# Engineering a nanobody against an RNase H family protein

The target was an RNase H family protein from Roseburia faecis: MDVNIYTITSAKSPKSHVAMVIYTLETQTSKGPADVTREEQVEATANEAALLAVIKALEHIKAPCTLHIYTESRFVASGIGWMDGWKENGWKTVKGREVKHKDLWQQLDGLLQEHEVHIHCQEEHSFRKWMQTEVERKRGKRYV

The starting nanobody, numbered sequentially along its chain, was: EVQLVESGGGLVQAGGSLRLSCVASGISSGGLLVAWYRQPPGNERDWVATIIADLTKYADSVKGRFTVSRDNAKNTLYLQMNSLEPEDTATYYCWDNKYDIWGQGTLVTVSS

Predicted structure:
């Protein structure tokens, strides 16, 4: 079964702050496309929030699927591409430093194990404009 | 053979509640996507609610009144219907995307 996972976050800062993550699961059916969306608040850096958006979406999927994961984050997309090398190198970069956010990457690795995974970075999709507008709307509505 | 059986329909007064069940048999695991539809008398089948994995989505006409849930151990999908209105009168069907099959339906009649 093919599942599209669309993700975005309102987080922009390298410092930890309160932000929103949005993810949508979509699949094609004999009755047309079906989708569900969730919005969650996190306290994270921009890179952590982007990674959490994918992790939170995947936590809902309990059976093997073919996953098409869409992210706006080059950090997430590049990291997924490098994970096999990190695992072989004890979760260290080619320069020997510990991979940043190792605990989140290890969690993501566990969530991806049963799936065929295709990553799409900064690619157009049916929810992209709506998601971009929604994260800007949520950032503009602060509470005292 | 894979089969879906709905139950729990009946006659209820407006403002009342019902819980529908959809039991799946002949499968080792439930589908990722399952849905509730309804067919009002003399009309086409309308979408009511979907569950994808463990995430839910509802038609606007039932949001806040209906709740879908599932018990994977029992291969059972539930539809909790609260604050029922006469417009909710229909035959309710569950549908499994994996097998592309329907149940036989259960009739819900809401009297004013």
């Amino acid at each position: 079964m093919d599942v599209n996972i669309y993700t975005i976050t309102s987080a922009k800062s390298p410092k930890s702050h309160v932000a929103m993550v949005i993810y949508t699961l979509e699949t094609q059916t004999s009755k047309g496309p079906a989708d569900v969306t969730r919005e969650e608040q996190v306290e994270a850096t921009a890179n952590e929030a982007a990674l959490l958006a994918v992790i939170k979406a995947l936590e809902h999927i309990k059976a093997p699927c073919t996953l098409h994961i869409y992210t706006e984050s080059r950090f997430v997309a590049s990291g997924i591409g490098w994970m096999d090398g990190w695992k072989e190198n004890g979760w260290k970069t080619v320069k020997g430093r510990e991979v940043k956010h190792k605990d989140l990457w290890q969690q993501l690795d566990g969530l991806l194990q049963e799936h065929e995974v295709h990553i799409h970075c900064q690619e157009e999709h049916s929810f992209r404009k709506w998601m971009q507008t929604e994260v800007e709307r949520k950032r503009g509505k602060r509470y005292v | 053979e894979v089969q879906l059986v709905e139950s729990g329909g009946g006659l209820v007064q407006a403002g009342g509640s019902l819980r529908l069940s959809c039991v799946a048999s002949g499968i080792s695991s439930g589908g990722l996507l399952v849905a509730w539809y309804r067919q009002p008398p003399g009309n086409e089948r309308d979408w009511v609610a979907t569950i994808i994995a463990d995430l839910t989505k509802y038609a606007d006409s039932v949001k806040g009144r209906f709740t879908v849930s599932r018990d994977n151990a029992k291969n059972t999908l539930y539809l909790q219907m609260n604050s029922l209105e006469p417009e909710d009168t229909a035959t309710y069907y569950c549908w499994d995307n994996k097998y592309d099959i329907w149940g036989q339906g259960t009739l819900v009649t809401v009297s004013s």

All structures and effects on binding described here came from a prediction model, and none was measured in a laboratory.

## CDR1 and the target's N terminus

Step 1 made L32F in CDR1, where the leucine had touched the target's M1. The change was predicted to help binding and was kept. F32 still met M1 and also reached the target's V3, so the larger ring probably covered more of this hydrophobic patch.

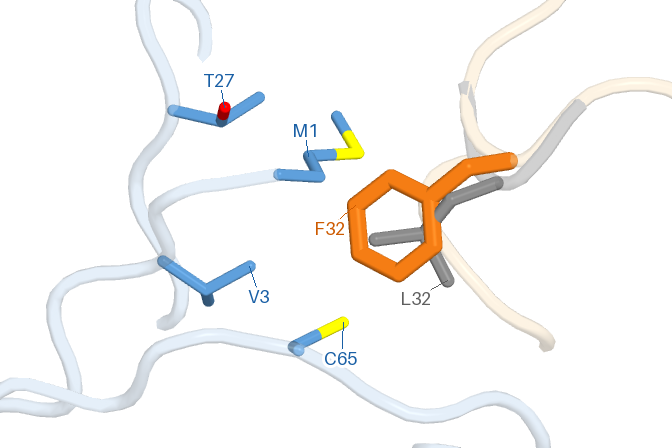
L32F is shown near target M1, V3 and C65, with the old side chain gray, the new one orange and target residues blue. These views use one predicted model apiece and draw its polar contacts as dashes; some don't hold up in repeat predictions, and the text doesn't count them.

Step 2 combined F32L, L33R, K57D and N97K. On the target, F32 had touched M1 and V3, L33 had grazed T27, T29 and A34, and N97 had met T29. The binder's K57 had touched target V36 and held D35 by a salt bridge and a hydrogen bond to its backbone. Following these changes, the nanobody was expected to bind far less tightly, and they were dropped. It could not be placed reliably, though repulsion between D57 and the target's D35 was one possible cause.

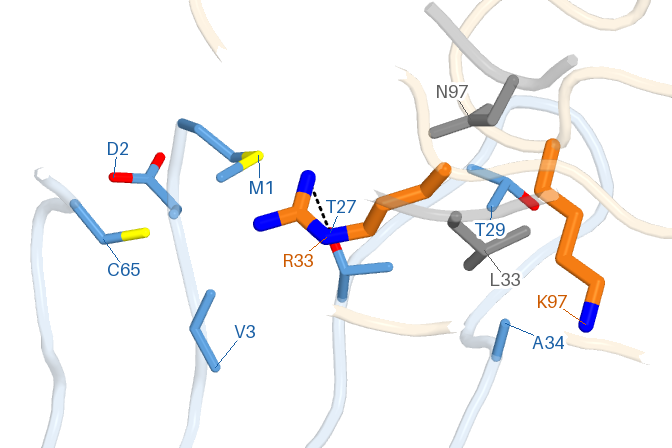
L33R and N97K are shown with target T27, T29 and A34.

## CDR2 and CDR3 around target H60 and K31

Step 3 made A53N in CDR2, where the alanine had rested against the target's helical H60. With A53N, predicted binding weakened sharply, so alanine stayed. N53 touched target H60 and K62 and hydrogen-bonded to the H60 backbone, while the binder's I52 lost target A34. Fitting the larger side chain may have shifted the loop.

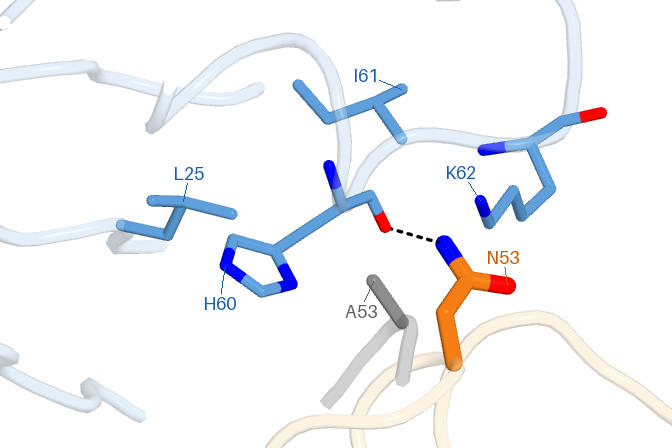
A53N is shown beside target H60, I61 and K62.

Step 4 combined F32I, I52F, D54F and D100K. F32 had covered target M1 and V3, I52 had lain along target A34, D35 and V36, and D54 had hydrogen-bonded to target H60. In CDR3, D100 had made a hydrogen bond to target S30 and a salt bridge with K31. In the prediction, the variant looked like a far worse binder than the best design so far, and it was discarded. No dependable pose emerged, but lysine at 100 could have repelled the target's K31.

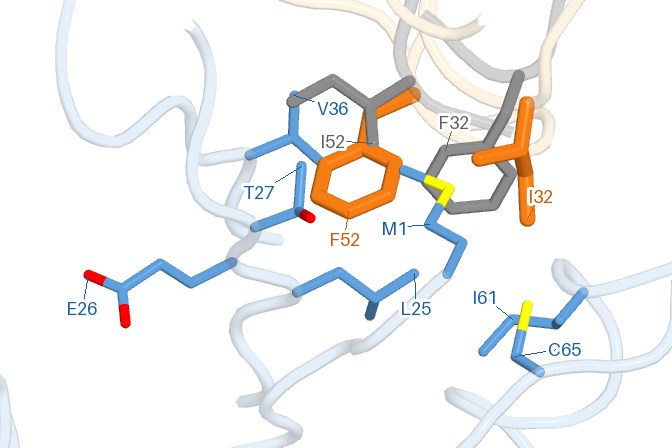
I52F and F32I are shown among target M1, L25, T27 and V36.

Step 5 made D54P alone, replacing the aspartate bonded to target H60. The change was predicted to hurt binding badly and was rejected. The pose became uncertain. Proline cannot make that side-chain hydrogen bond and may also have distorted the loop.

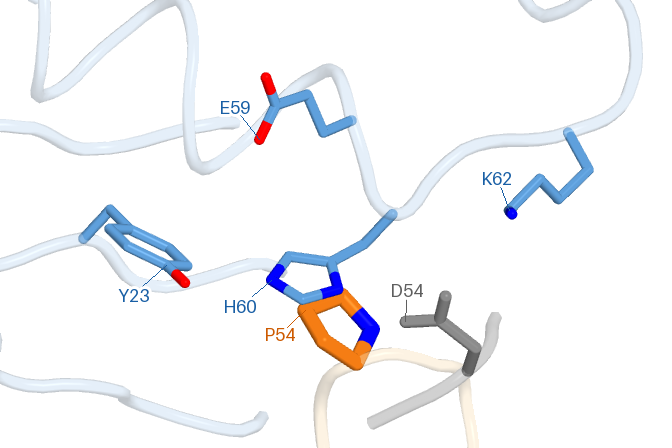
D54P, laid onto the earlier design's pose, is shown near target E59, H60 and K62.

Step 6 combined L33T, D54E, W95Y and D100E. L33 had brushed target T27, T29 and A34, and W95 had leaned on target T29 and K31. D54 had bonded to target H60, and D100 to target S30 and K31. Following these changes, much looser binding was predicted, and none was retained. With no trustworthy pose the cause stayed unclear, although preserving both negative charges was evidently not enough.

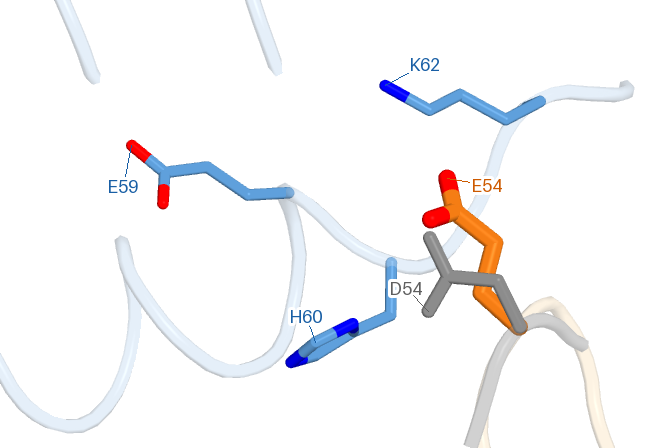
D54E is shown with target E59, H60 and K62.

Step 7 made L33R, T56S, W95Y and D100P. The backbone of T56 had hydrogen-bonded to target R38, while the other three residues had lined the target between T27 and A34. With this set, modelled binding weakened greatly, and it was dropped. The complex was again uncertain, and losing the salt bridge from D100 was only one of several possible causes.

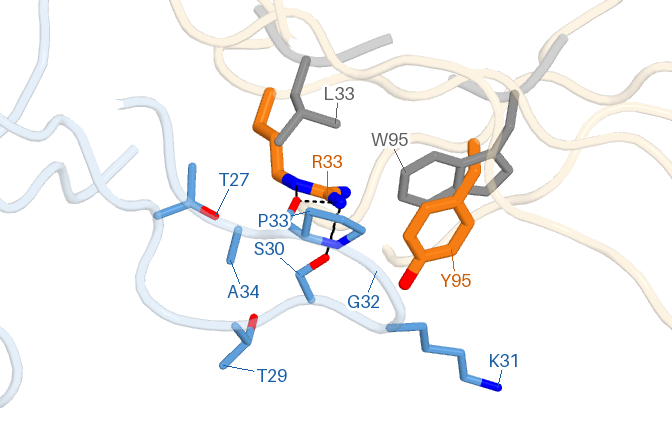
L33R and W95Y are shown near target T29, K31 and A34.

Step 8 combined F32I, I52M, T56N and D100E. The old residues had contacted, respectively, the target's M1 and V3, A34 through V36, R38, and S30 and K31. The variant looked far worse in predicted binding than the best design so far and was set aside. M52 traded target A34 for L25, E26 and T27, N56 added a bond to target R38, and D54 gained a backbone bond with target H60. However, I32 lost target V3, and E100 lost the salt bridge and only grazed target S30. These losses may have outweighed the gains.

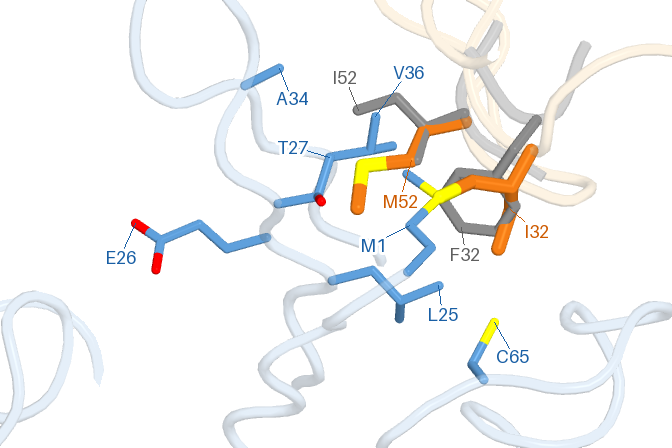
I52M and F32I are shown with target M1, L25, E26 and T27.

Step 9 made D54Y, again replacing the aspartate bonded to target H60. The change was computed to hurt binding severely, so D54 stayed. No clear pose remained. Every variant replacing D54 had fared poorly, suggesting that this site suited a short acidic side chain.

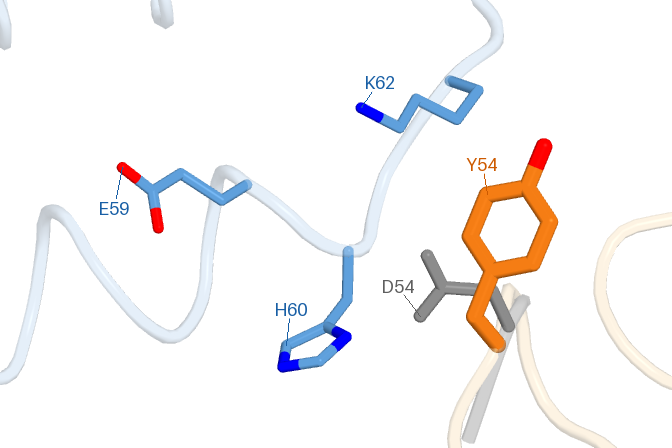
D54Y is shown beside target E59, H60 and K62.

## CDR2 against the target's strands

Step 10 made I52L, where isoleucine had touched target A34, D35 and V36. Following I52L, the nanobody was expected to bind more tightly, and the change was carried forward with L32F. L52 kept those contacts and added target L25. Leucine branches farther from the backbone than isoleucine, which perhaps let it reach the neighboring strand without extra bulk.

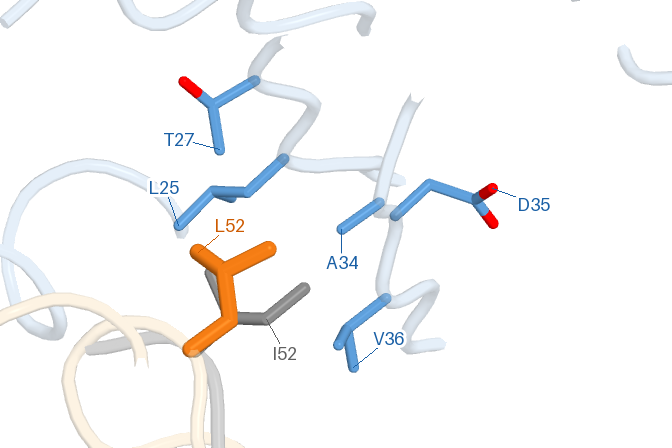
I52L is shown against target L25, A34, D35 and V36.

Step 11 made L55F, where leucine had nestled among target L25, V36, R38 and H60. With L55F, predicted binding weakened steeply, and leucine was retained. Both F55 and L52 lost target L25, T56 lost its bond to target R38, and K57 lost its salt bridge. New contacts from F32 to target T27 and from Y37 to target K31 suggested that the bulky ring had shifted the whole interface.

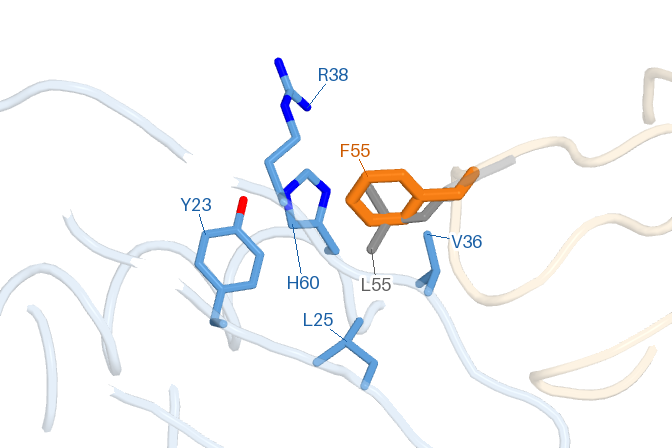
L55F is shown among target L25, V36, R38 and H60.

## The target's loops at K31 and K62

Step 12 combined F32I, T56I, Y99Q and D100K. By then F32 touched target M1, V3 and C65. T56 had bonded to target R38 and D100 to target S30 and K31, while Y99 had no lasting contact. The modelled variant looked like a much poorer binder than the best design so far and was discarded. Its placement was unreliable, with charge reversal beside target K31 again a plausible contributor.

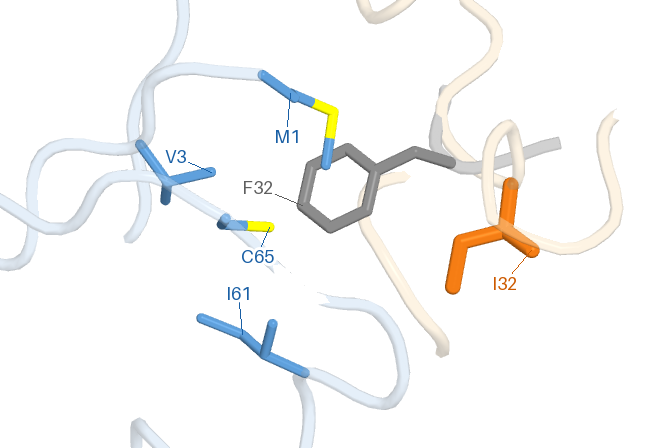
F32I is shown with target M1, V3, I61 and C65.

Step 13 made F32Q, removing the ring that touched target M1, V3 and C65. The change was predicted to be roughly neutral for binding, and F32 stayed. Q32 touched target M1 and A63 and hydrogen-bonded to the A63 backbone. Elsewhere, L33 replaced L52 against target A34, and A53 reached target I61. The new polar bond may have offset the lost hydrophobic contact.

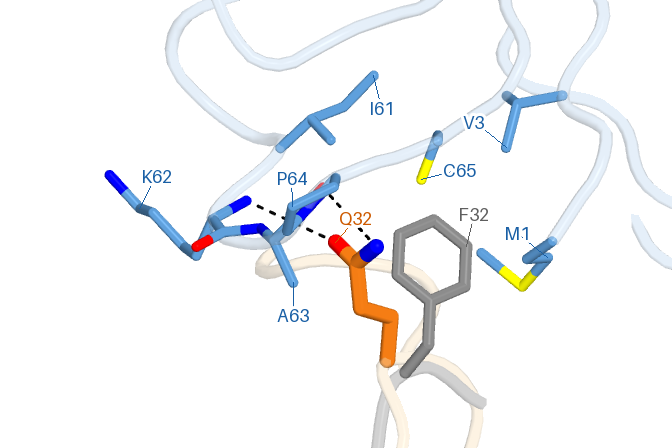
F32Q is shown near target M1, V3, A63 and C65.

Step 14 combined G30F, F32Q, A53N and K57N. G30 had made no lasting contact, F32 had covered target M1, V3 and C65, A53 had touched target H60, and K57 had engaged target D35 and V36. Following these changes, tighter binding was predicted, and all were kept.

Q32 hydrogen-bonded to the target's backbone at K62 and A63, and N53 did so at H60. N57 kept the bond to the target's D35 backbone without the salt bridge, and F30 found no steady partner. Y37 gained target K31, while L52 lost target A34 and D35 and T56 lost target R38. The amides at 32 and 53 may have cooperated along one stretch of backbone, but no single change could be credited. Alone in earlier designs, F32Q had been neutral and A53N strongly unfavorable.

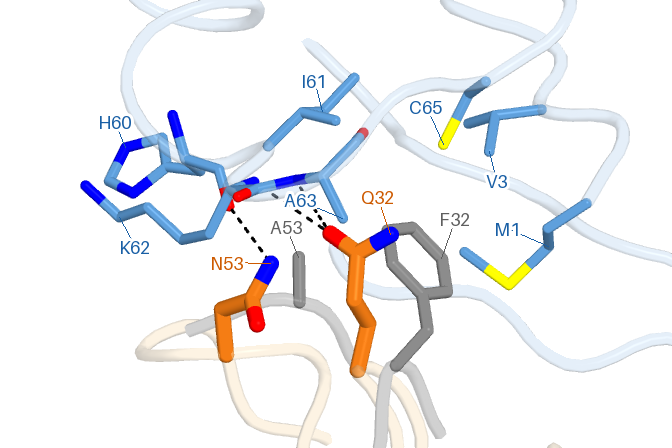
F32Q and A53N are shown with target M1, H60, K62 and A63.

Step 15 made D100Q, replacing the aspartate that held target S30 and K31. With D100Q, computed binding weakened drastically, so D100 stayed. Q100 made no persistent contact. Together with the poor showing of the glutamate variants, this suggested that both charge and length mattered here.

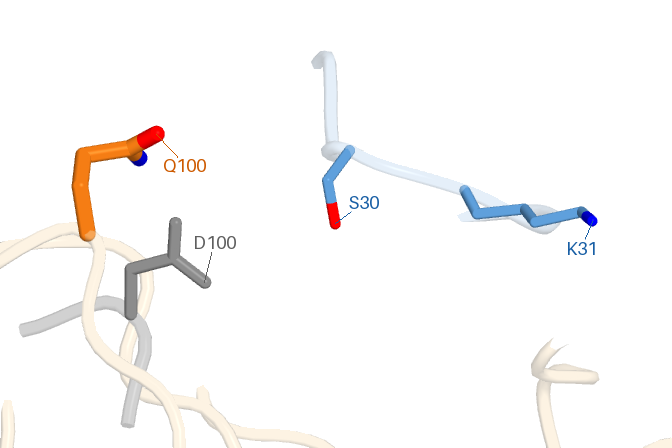
D100Q is shown beside target S30 and K31.

Step 16 combined Q32L, V34T, N53A and K98S. Q32 had bonded to the target's backbone at K62 and A63, and N53 at H60, whereas the binder's V34 and K98 had no steady contacts. The variant looked like a worse binder in the prediction than the best design so far and was not kept. L32 touched only target M1 and A53 only target H60, although L52 gained target T27. The missing hydrogen bonds were a likely cause, but the other changes could have contributed.

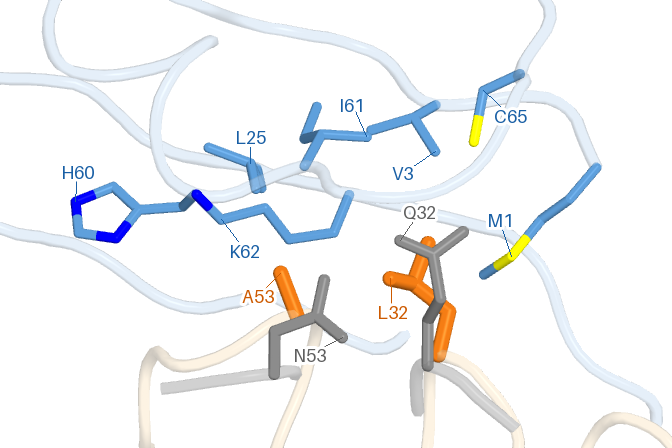
Q32L and N53A are shown near target M1, H60 and K62.

## The whole interface

The best design overall came from step 14. It carried G30F, L32Q, I52L, A53N and K57N and was predicted to bind far better than the starting nanobody.

Its sequence was: EVQLVESGGGLVQAGGSLRLSCVASGISSFGQLVAWYRQPPGNERDWVATILNDLTNYADSVKGRFTVSRDNAKNTLYLQMNSLEPEDTATYYCWDNKYDIWGQGTLVTVSS

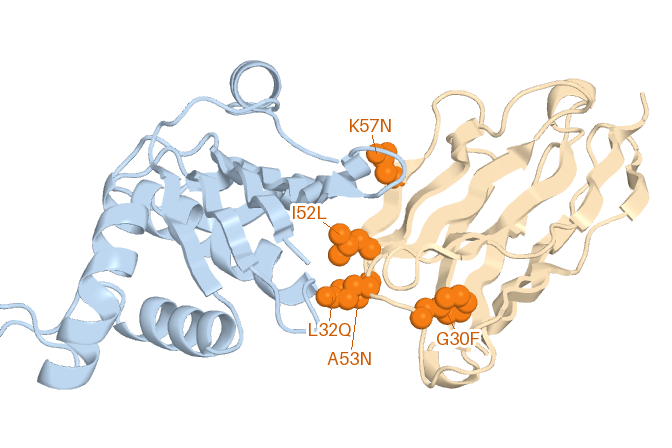
The final complex is shown with the target pale blue, the binder pale orange and the changed side chains as orange spheres.

The predictions favored leucines at binder positions 52 and 55 against the target's L25 and V36, flanked by short acidic side chains: D54 at target H60 and D100 at target S30 and K31. They also favored the amides Q32, N53 and N57, introduced together with F30, which bonded to the target's backbone. The binder's Y37, W95, N97 and W102 covered target T29 and K31, though none was tested alone.

The predictions argued against replacing either aspartate, enlarging L55 to phenylalanine, or introducing N53 by itself. Charge reversals at 57 and 100 also appeared unfavorable, although they were tried only alongside other changes.